User: The target is CENP-V/GFA domain-containing protein, from bacteria.
Target sequence: MEETPVKYSAKCHCGEITVEMEHDPMMQFMCHCSICHQRIGTSISALAWPEHEINITGNLKSYKIVGGSGMDMYYYYCPSCSCFIYNKPDLLEGMAYVPAGLLGDQIEFKPTVELWSDNRPNWMQMAPSIIESFSDNGTLERLQELLENLDQRE
Starting minibinder: NKKKEELIKEIEELIHKLVQLIVEIAEMRSKNDKNSEEYKELKKKAKEYMKELKKLLKELDKIN

This is the structural model for those sequences.
Amino acid sequence: MEETPVKYSAKCHCGEITVEMEHDPMMQFMCHCSICHQRIGTSISALAWPEHEINITGNLKSYKIVGGSGMDMYYYYCPSCSCFIYNKPDLLEGMAYVPAGLLGDQIEFKPTVELWSDNRPNWMQMAPSIIESFSDNGTLERLQELLENLDQRE
Amino acid sequence: NKKKEELIKEIEELIHKLVQLIVEIAEMRSKNDKNSEEYKELKKKAKEYMKELKKLLKELDKIN
């Protein structure tokens, strides 16, 4: 089988978890949901991949966040240092979101979409790269962007 | 409301199918199969599912 080179490689703070991807993310977005604010103290800067493209070394722990109407979310983290690694939405099963800060300067975070815009913290401005801002979870529009980005992604 | 619940389930199922198709297309692209007839058919099918999803979401809005 032909081996694809690693493009992104990051570790949790303690080094026990390694996260690697061979492709660019399919989408970059901001999420201002109140649960994210409660859990991490700020909005999430999300990078989206198909889950099978995210290669994990080490043991993650999970925490289930129950959303209304079957919109459960699984949050994965390093049990030793609490580093947030990625989350998976039940509604979009097969996709996973990695926080951009985990990759540091390996990627320039340029979100095109923001979700739950009414909850944007008063100290935060809309990122200049955002072309669509939604007061909800923007499911239809995110699916459209994923399809459009399939041909452009390395 | 029974009709609304059935429509929501239909929408959720279509979303799941569409996401699985997106994942499959991404996998084919990583194997450099972009010019295959299968790849083209999957892309066409995904666009058809997007059109149906827009229709169902519009119907859901009418019930609300």
């Amino acid at each position: 089988m032909e081996e694809t080179p690693v493009k992104y490689s990051a570790k949790c703070h303690c080094g026990e978890i390694t996260v690697e991807m061979e492709h660019d993310p399919m989408m970059q977005f901001m999420c201002h949901c109140s649960i994210c604010h409660q859990r991490i103290g700020t909005s999430i800067s999300a990078l989206a991949w198909p889950e099978h493209e995210i290669n994990i070394t080490g043991n993650l722990k999970s925490y289930k966040i129950v959303g209304g109407s079957g919109m459960d979310m699984y949050y994965y983290y390093c049990p030793s240092c609490s580093c947030f690694i990625y989350n998976k939405p039940d509604l979009l099963e097969g996709m996973a979101y990695v926080p951009a800060g985990l990759l540091g300067d390996q990627i320039e975070f340029k979100p095109t979409v923001e979700l739950w815009s009414d909850n944007r913290p008063n100290w935060m401005q809309m990122a200049p790269s955002i072309i669509e801002s939604f007061s909800d979870n923007g499911t239809l529009e995110r699916l459209q962007e994923l399809l459009e980005n399939l041909d452009q992604r390395e | 409301n029974k009709k609304k619940e059935e429509l929501i389930k239909e929408i959720e199922e279509l979303i799941h199918k569409l996401v699985q198709l997106i994942v499959e297309i991404a996998e084919m692209r990583s194997k450099n199969d972009k010019n295959s007839e299968e790849y083209k058919e999957l892309k066409k099918k995904a666009k058809e599912y997007m059109k149906e999803l827009k229709k169902l979401l519009k119907e859901l809005d009418k019930i609300n």
The structures and the binding effects here were all computed, not measured.
The first step makes p.Glu12Gln, p.Ile15Phe, p.Val19Phe and p.Ile22Asn together, all on the binder's first helix. What happens?

Expert: The modelled interface deteriorates badly, so the starting design stays the best design so far. Before the change, Ile15 packs against target Leu91 and Leu143, Val19 against Leu92, and Ile22 against Met26, Leu146 and Leu147. Afterwards the model finds no reliable placement, so there are no new contacts to compare. Polar Asn22 in place of a greasy side chain may contribute, but the step cannot single it out.

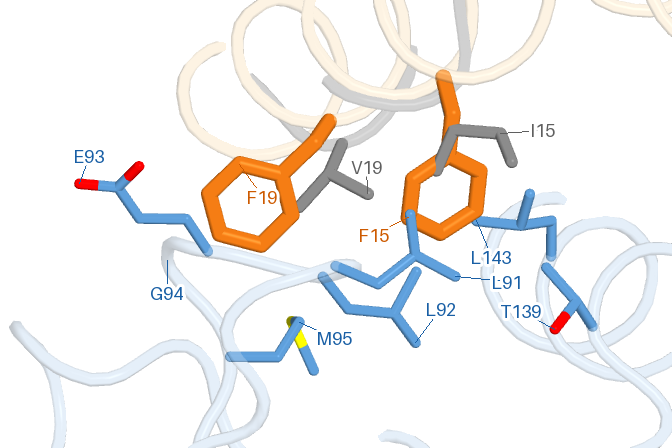
p.Ile15Phe and p.Val19Phe, new side chains orange and old ones gray, laid onto the earlier pose near target Leu91, Leu92 and Leu143 in blue. Only one of the repeated predictions is pictured each time, with dashes for its possible hydrogen bonds; the text goes by what most predictions agree on, which may be fewer bonds.

User: The next step starts again from the starting design, with p.Glu12Tyr, p.His16Leu, p.Val19Ile and p.Arg29Phe.

Expert: This set is predicted to weaken binding, and none of it is kept. Some contacts do grow: Tyr12 packs on target Leu91, and Ile19 reaches Met95 and Leu143 as well as Leu92. But Leu16 loses the hydrogen bond His16 made to the backbone of Leu91. At the far end of the helix, Arg29 had bonded to the backbone of Leu150, Asp151 and Arg153; Phe29 only packs on Asp151 and Arg153. Phenylalanine's side chain cannot form such hydrogen bonds, which probably costs something here.

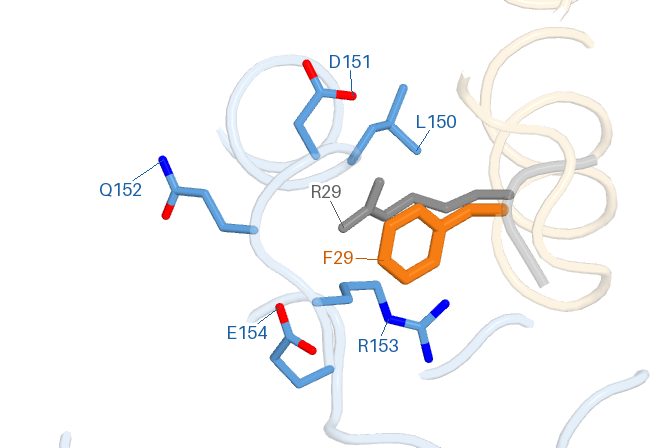
p.Arg29Phe beside target Leu150, Asp151 and Arg153.

User: What do p.Val19Asn, p.Ile25Ala, p.Leu53His and p.Leu57Met do to the best design so far?

Expert: The modelled interaction gets weaker, and the starting design still leads. Val19 had touched target Leu92, Ile25 had touched Leu150, and Leu53 and Leu57, on the second helix, had covered Leu140. The new set has no dependable modelled pose. One suspect is p.Leu53His, which sets a more polar ring where a greasy side chain met a leucine, though the replacements were never separated.

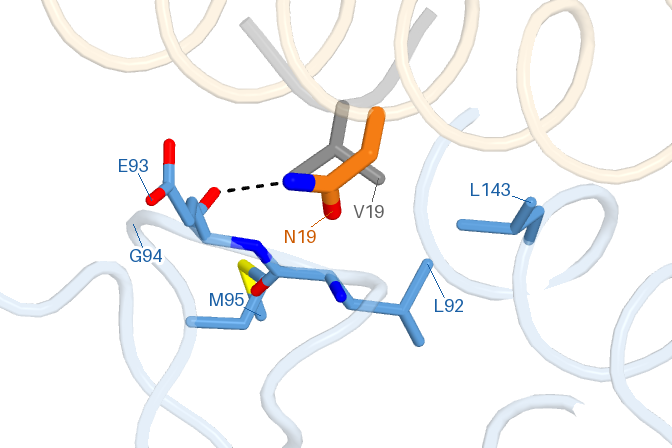
p.Val19Asn in the region of target Leu92, Met95 and Leu143.

User: Now p.Ile15Thr, p.Val19Thr and p.Leu57Glu, still on the starting design?

Expert: Together they are predicted to strengthen binding, and all three are carried forward. Thr15 keeps target Leu143 but gives up Leu91, Thr19 stays on Leu92, and Glu57 still lies against Leu140. Nearby, His16 trades its contacts with Leu91 for packing on Glu93, and Lys54 gains a hydrogen bond to Gln144. Threonine is close to valine in size, which may be why position 19 takes the more polar side chain without losing its contact.

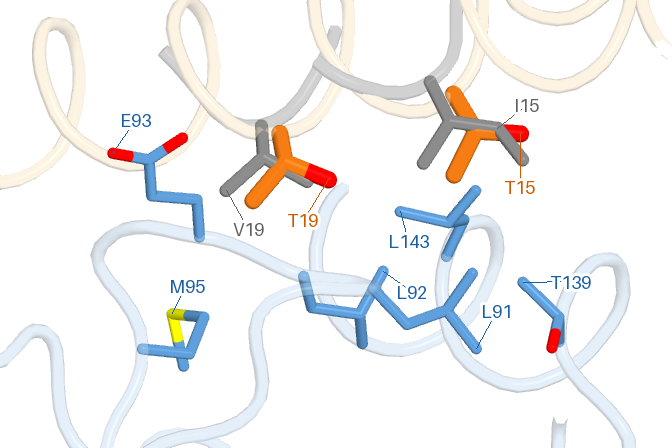
p.Ile15Thr and p.Val19Thr facing target Leu91, Leu92 and Leu143.

User: With those three in place, p.Thr15Met and p.Leu18Ile are tried.

Expert: The modelled interface deteriorates, so Thr15 and Leu18 remain. On paper Met15 does more than Thr15, packing on target Leu91 and Thr139 as well as Leu143, while Ile18 holds Leu143 just as Leu18 did. The one listed loss is His16's packing on Glu93. These contacts do not really explain the result.

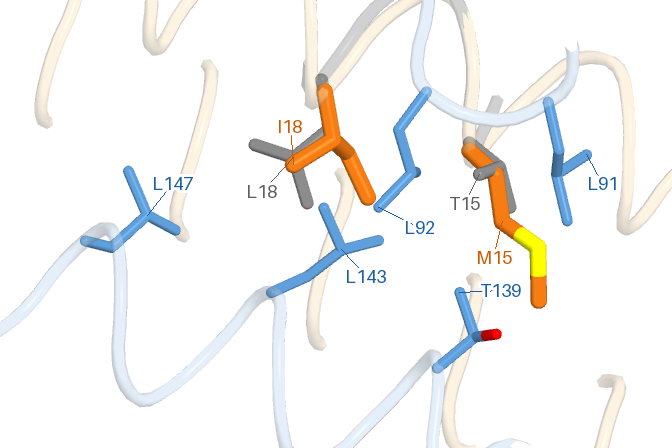
p.Thr15Met and p.Leu18Ile near target Leu91, Thr139 and Leu143.

User: What about p.Glu12Arg, p.Val23Ile, p.Ser30Asn and p.Met50Ile on the best design so far?

Expert: Here the modelled interaction gets stronger, and all four replacements are kept. Glu12 had no steady contact; Arg12 hydrogen-bonds to the backbone of target Ser69 and packs on Met71. Ile23 keeps Pro50 and Gly94 and adds Met95. Asn30 packs on His23 and hydrogen-bonds to Glu53, where Ser30 only grazed His23. On the second helix, Ile50 keeps Gln144 but drops Leu140 and Leu143, so not every change adds contact. The extra bulk of Ile23 against greasy Met95 may help, but the gain belongs to the set.

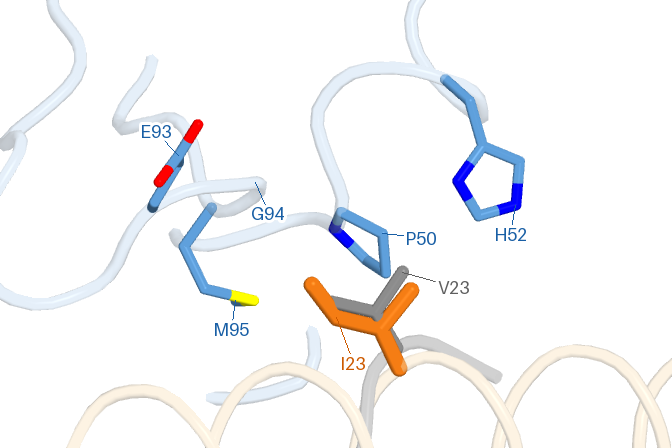
p.Val23Ile by target Pro50, Gly94 and Met95.

User: The middle of the first helix changes next: p.Ile22Ala, p.Ile23Arg and p.Asn30Lys.

Expert: Predicted binding weakens sharply, and the set is dropped. Until now Ile22 has packed on target Leu143, Leu146 and Leu147, Ile23 on Pro50, Gly94 and Met95, and Asn30 on His23 with a hydrogen bond to Glu53. The model no longer places the binder with any certainty. Ala22 is much smaller than isoleucine and Arg23 brings a charge to a largely greasy patch; either could plausibly hurt.

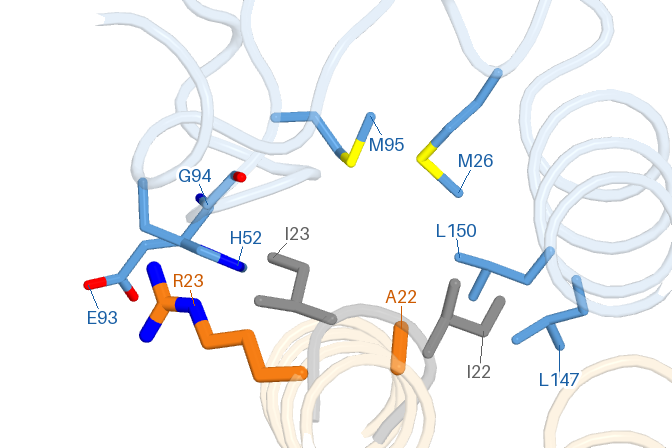
p.Ile23Arg and p.Ile22Ala among target Met26, Gly94, Met95 and Leu147.

User: Then p.Ile22Tyr with p.Ala26Asn?

Expert: Again the modelled interface becomes much worse, and the best design so far is unchanged. Yet the direct contacts look good: Tyr22 keeps the target leucines 143, 146 and 147 and adds a hydrogen bond to the backbone of Leu143, while Asn26 stays on Met26 and bonds to Glu53. The losses are next door, where Ile23 leaves Pro50 and Arg29 gives up its bond and packing at Asp151. Tyrosine's greater size may disturb these neighbors, though the contacts do not account for so large a drop.

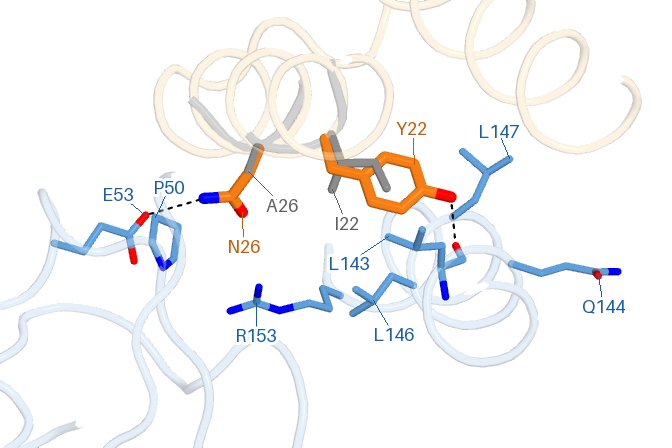
p.Ile22Tyr and p.Ala26Asn around target Glu53, Leu143 and Leu147.

User: And if p.Ile22Tyr is paired with p.Ala26Gly instead?

Expert: That pair is also predicted to weaken binding, and is not adopted. The binder shifts on the target. Tyr22 now packs on Leu147 and Leu150, with a hydrogen bond to the backbone of Leu147, and Gly26 loses Ala26's contact with Met26. Ile8 and Thr15 pick up contacts, but Leu18 leaves Leu143, Ile25 leaves Leu150, and Arg29 loses its bond to the backbone of Leu150. Glycine makes helices more flexible, which could contribute to the shift.

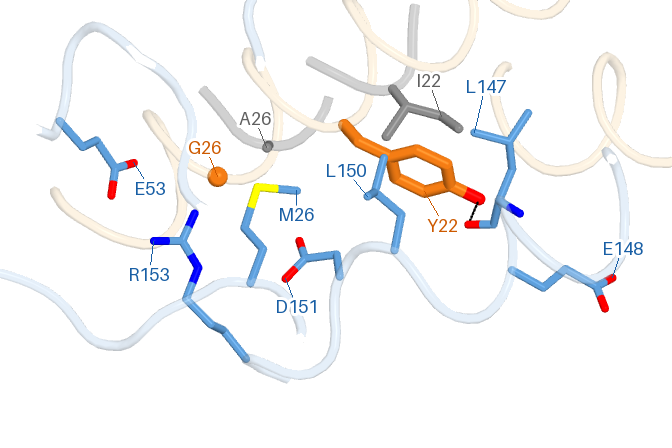
p.Ile22Tyr and p.Ala26Gly near target Met26, Leu147 and Leu150.

User: The next set on the best design so far is p.Arg12His, p.Ile22Val, p.Ile23Phe and p.Ala26Ile.

Expert: The modelled interaction gets far weaker, and nothing is carried forward. These positions had held target Met71 and the Ser69 backbone (Arg12), the leucines at 143, 146 and 147 (Ile22), Pro50, Gly94 and Met95 (Ile23), and Met26 (Ala26). With the set in place, no trustworthy pose emerges. Phe23 and Ile26 are both bulkier than what they replace, so crowding is a possible cause.

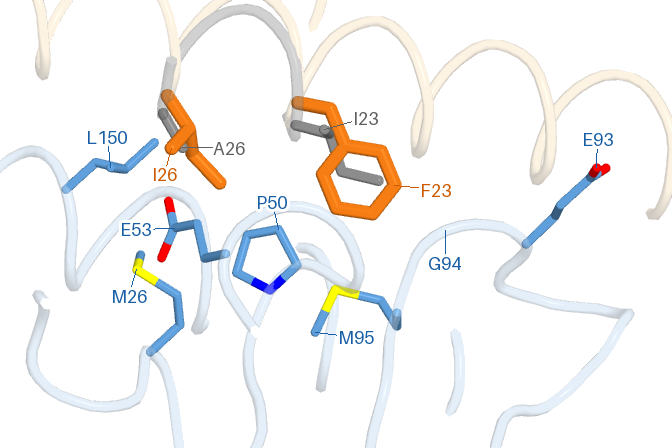
p.Ile23Phe and p.Ala26Ile beside target Met26, Pro50 and Met95.

User: What do p.Ile25Gly and p.Lys31Gln do?

Expert: They improve the modelled interface, and both join the best design so far. That is not obvious from position 25, where Gly25 barely reaches target Leu150, on which Ile25 had packed. Residue 31 has no steady target contact before or after. Around them, Arg29 adds packing on Arg153 and Asn30 gains a hydrogen bond to His23, although Glu27 now sits near Glu53, a like charge. Removing Ile25's bulk may let these neighbors settle better, but the contacts leave that open.

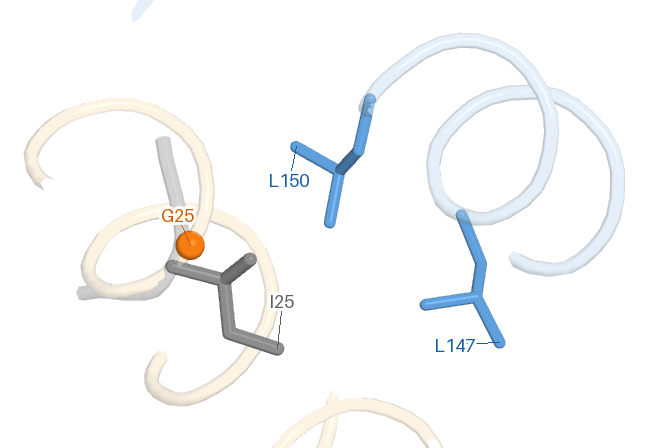
p.Ile25Gly next to target Leu147 and Leu150.

User: From that design, p.Leu18Ile returns, this time with p.Tyr49Asp.

Expert: Predicted binding stays about the same, so the best design so far is left as it is. Ile18 packs on target Leu143 as Leu18 did, and residue 49 has no steady contact either way. Lys47 gains Leu147 and Ile50 gains Leu143, while Glu57 loses Leu140. Leucine and isoleucine are equally greasy and alike in size, which fits the lack of change.

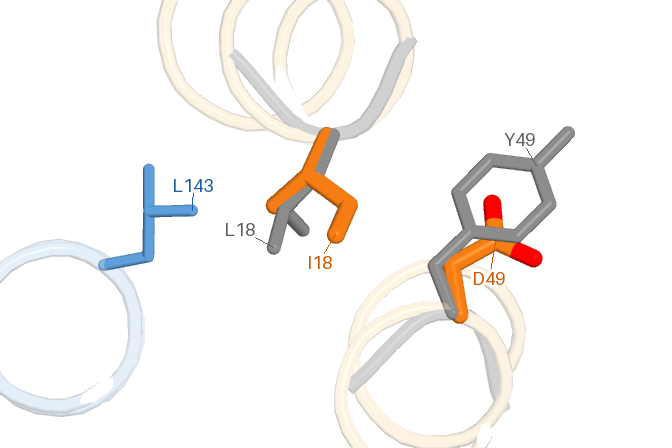
p.Leu18Ile, made with p.Tyr49Asp, at target Leu143.

User: How does p.Leu18Ile fare with p.Lys45Gln?

Expert: There is no meaningful difference in the modelled interface, and neither replacement is taken up. Ile18 again keeps target Leu143, and residue 45 makes no steady contact before or after. Ile22 gains Met26 while Glu57 once more loses Leu140. Both steps suggest that either side chain serves at position 18.

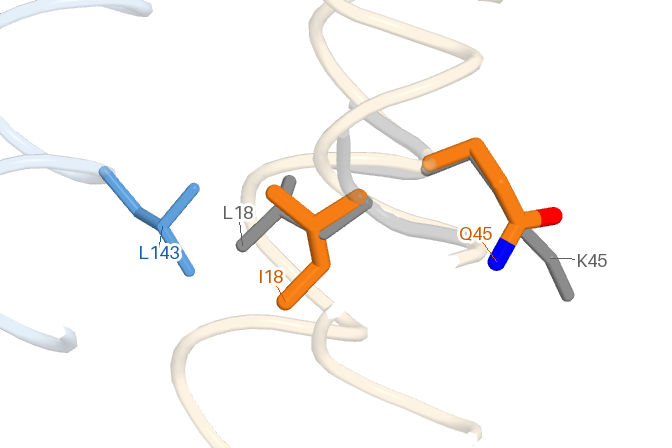
p.Leu18Ile, made with p.Lys45Gln, at target Leu143.

User: A broader set follows: p.Ala26Leu, p.Arg29Gln, p.Tyr39Arg and p.Ile50Phe.

Expert: This is predicted to weaken binding by a wide margin, so the set is discarded. Leu26 and Phe50 actually touch more of the target, Leu26 reaching Pro50 and Leu150 and Phe50 adding Leu147. But Gln29 bonds only to the backbone of Arg153, losing Arg29's hold on Leu150 and Asp151, and Arg39 swaps Tyr39's hydrogen bond to Asp151 for one to the backbone of Leu150. Losing Arg29's positive charge beside acidic Asp151 is a likely part of the cost.

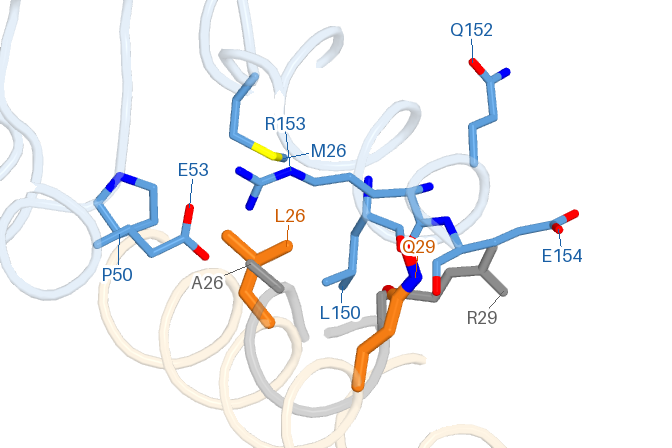
p.Arg29Gln and p.Ala26Leu near target Met26, Leu150 and Arg153.

User: And p.Ala26Ser, p.Glu27Met, p.Leu42Tyr and p.Ala46Ser?

Expert: The modelled interface deteriorates, and the earlier residues stay. Ser26 exchanges target Met26 and Arg153 for Pro50, Leu150 and a hydrogen bond to His52. Met27 packs on His52, Tyr42 packs on Leu147, and Ser46 keeps Leu147. Elsewhere Thr15 loses Leu91, Ile22 loses Leu143, and Arg29 no longer packs on Asp151. The new contacts evidently do not make up for these losses in the prediction, but no single cause stands out.

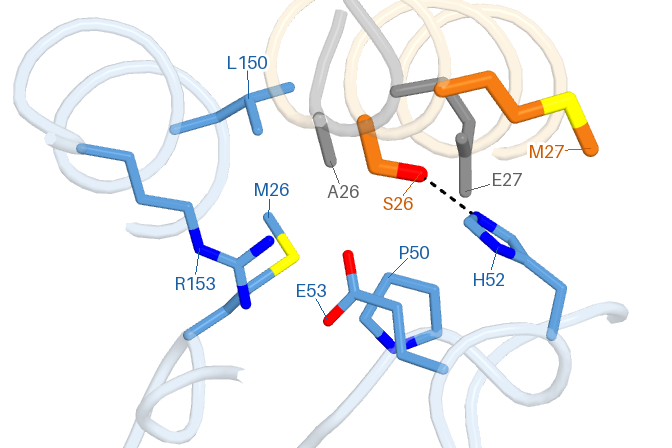
p.Ala26Ser and p.Glu27Met around target Met26, Pro50 and His52.

User: What if p.His16Phe, p.Arg29Ala and p.Lys43Glu go onto the best design so far?

Expert: The modelled interaction gets weaker, and all three are rejected. Phe16 still packs on target Glu93. Ala29, however, loses every hydrogen bond Arg29 made to the backbone of Leu150, Asp151 and Arg153, and Glu43 replaces a salt bridge to Asp151 with a like charge. Lys34 forms new bonds to the backbone of Asp151 and Arg153, evidently not enough to compensate. Repulsion between Glu43 and Asp151 is a reasonable suspect.

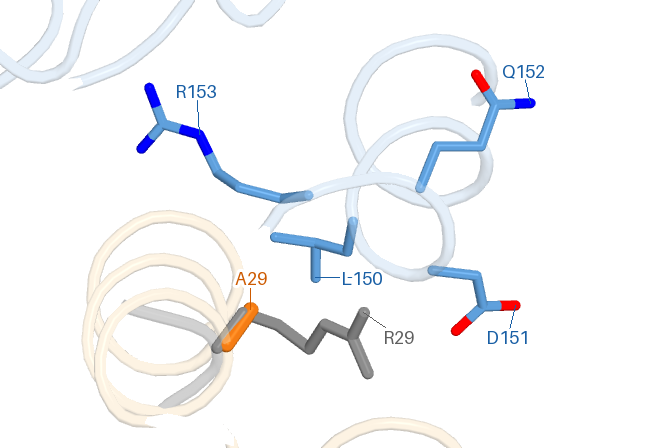
p.Arg29Ala by target Leu150, Asp151 and Arg153.

User: Next come p.Glu27Leu, p.Lys43Gln, p.Ile50Tyr and p.Lys54Glu.

Expert: Binding is predicted to weaken, so the best design so far holds. Leu27 packs on target His52, Tyr50 keeps Leu140 and Gln144 and adds a hydrogen bond to Gln144, and Glu54 stays on Leu140. Gln43 still hydrogen-bonds to Asp151, but being uncharged it cannot keep Lys43's salt bridge, which may matter. Thr15, Ile22 and Ala26 also lose contacts, with Leu91, Leu143 and Met26 respectively.

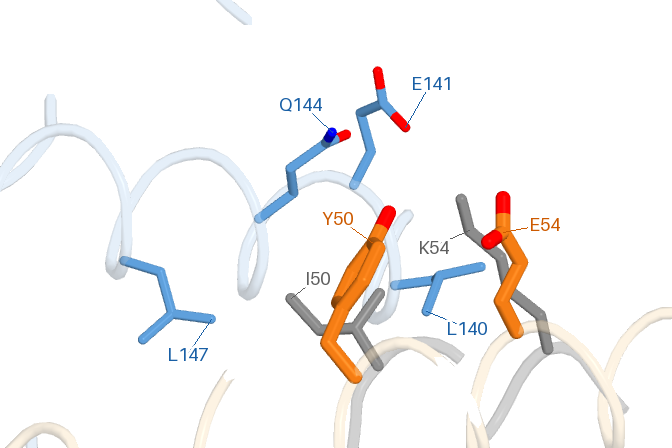
p.Ile50Tyr and p.Lys54Glu at target Leu140 and Gln144.

User: And p.Leu42Phe with p.Glu57Ala, on the second helix?

Expert: The pair makes the modelled interface worse and is not kept. Phe42 packs on target Leu147 and Leu150, where Leu42 barely met Leu150. Ala57 loses Glu57's contact with Leu140, as its short side chain would suggest, and Arg29 stops packing on Asp151. Which change matters more is unclear.

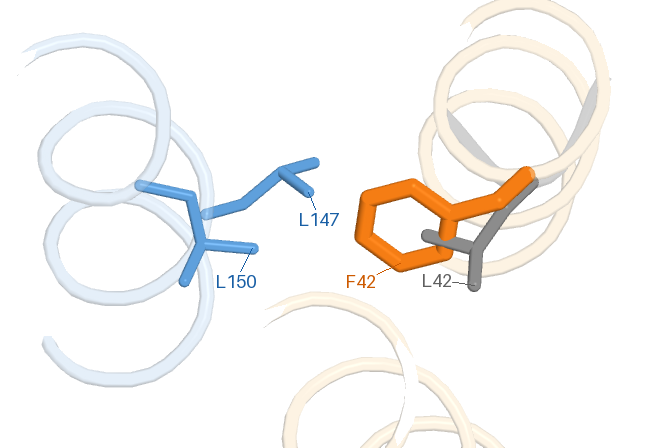
p.Leu42Phe against target Leu147 and Leu150.

User: What follows from p.Gln20Ile, p.Ile22Tyr and p.Ala26Glu?

Expert: Predicted binding drops steeply, and the best design so far stands. Gln20 had hydrogen-bonded to the backbone of target Glu93, Ile22 had packed on Leu143 and Leu146, and Ala26 on Met26 and Arg153. The model offers no pose firm enough to show what replaces them. Ile20 cannot make a side-chain hydrogen bond like Gln20's, one plausible loss among several.

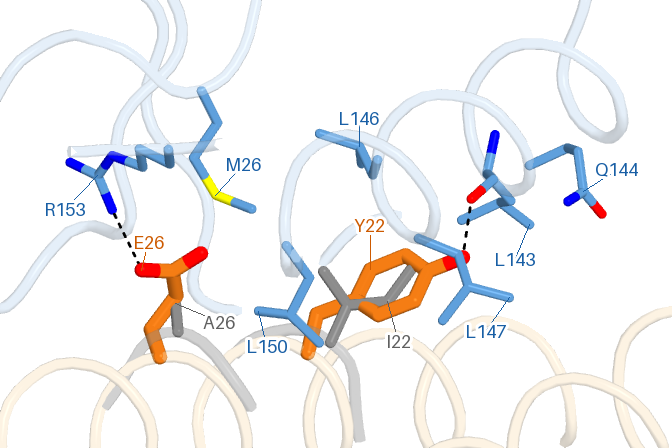
p.Ile22Tyr and p.Ala26Glu near target Met26, Leu143 and Arg153.

User: Which design comes out best overall?

Expert: It is the one reached with p.Ile25Gly and p.Lys31Gln, on top of p.Glu12Arg, p.Ile15Thr, p.Val19Thr, p.Val23Ile, p.Ser30Asn, p.Met50Ile and p.Leu57Glu. Its predicted binding is far stronger than the starting design's.
Best design: NKKKEELIKEIRELTHKLTQLIIEGAEMRNQNDKNSEEYKELKKKAKEYIKELKKLEKELDKIN

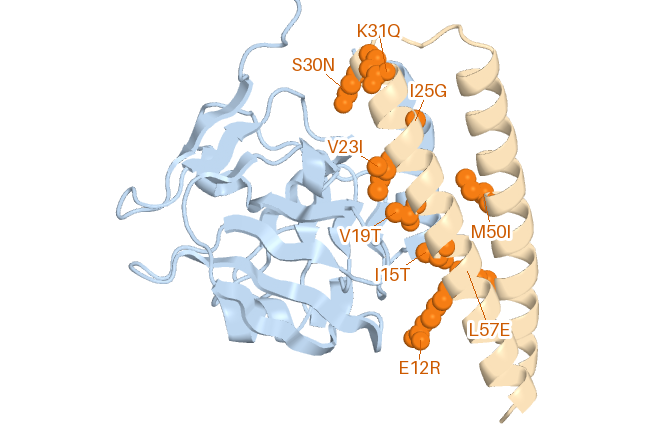
The whole complex, target pale blue and binder pale orange, with side chains that differ from the start as orange spheres.

User: So what does this target want from a binder?

Expert: The predictions favor a first helix with a greasy, closely fitted center. Ile22 faces target Leu143 and Leu146, and Ile23 faces Pro50, Gly94 and Met95. Every set that altered Ile22, to Asn, Ala, Tyr or Val, was predicted to be weaker, as were those giving position 23 Arg or Phe. Position 26, by Met26 and Arg153, seems to want alanine: smaller, larger, polar and charged replacements all came in weaker sets. Position 18 appears to take Leu or Ile about equally well.

Around that center, polar side chains suit the design. Thr15 and Thr19 sit by Leu91 and Leu92, Gln20 bonds to the backbone of Glu93, and Asn30 bonds to His23, Glu53 and Arg153. Near Asp151, the predictions favor keeping Arg29 for its backbone bonds, Lys43 for its salt bridge and Tyr39 for its hydrogen bond. Sets that removed any of these did worse.

On the second helix, Ala46 covers Leu147, while Ile50, Leu53, Lys54 and Glu57 line up along Leu140. Larger aromatics at 42 and 50 gained contacts, but only in weaker sets.

What to avoid, then, is bulk or charge in the center, acid beside Asp151, and judging a replacement by its new contacts alone. Most replacements were tested in groups, so these are leanings, not isolated effects. Gly25 remains unexplained, and so does Glu27: it sits near like-charged Glu53, yet the sets that replaced it with Met or Leu were predicted to be weaker.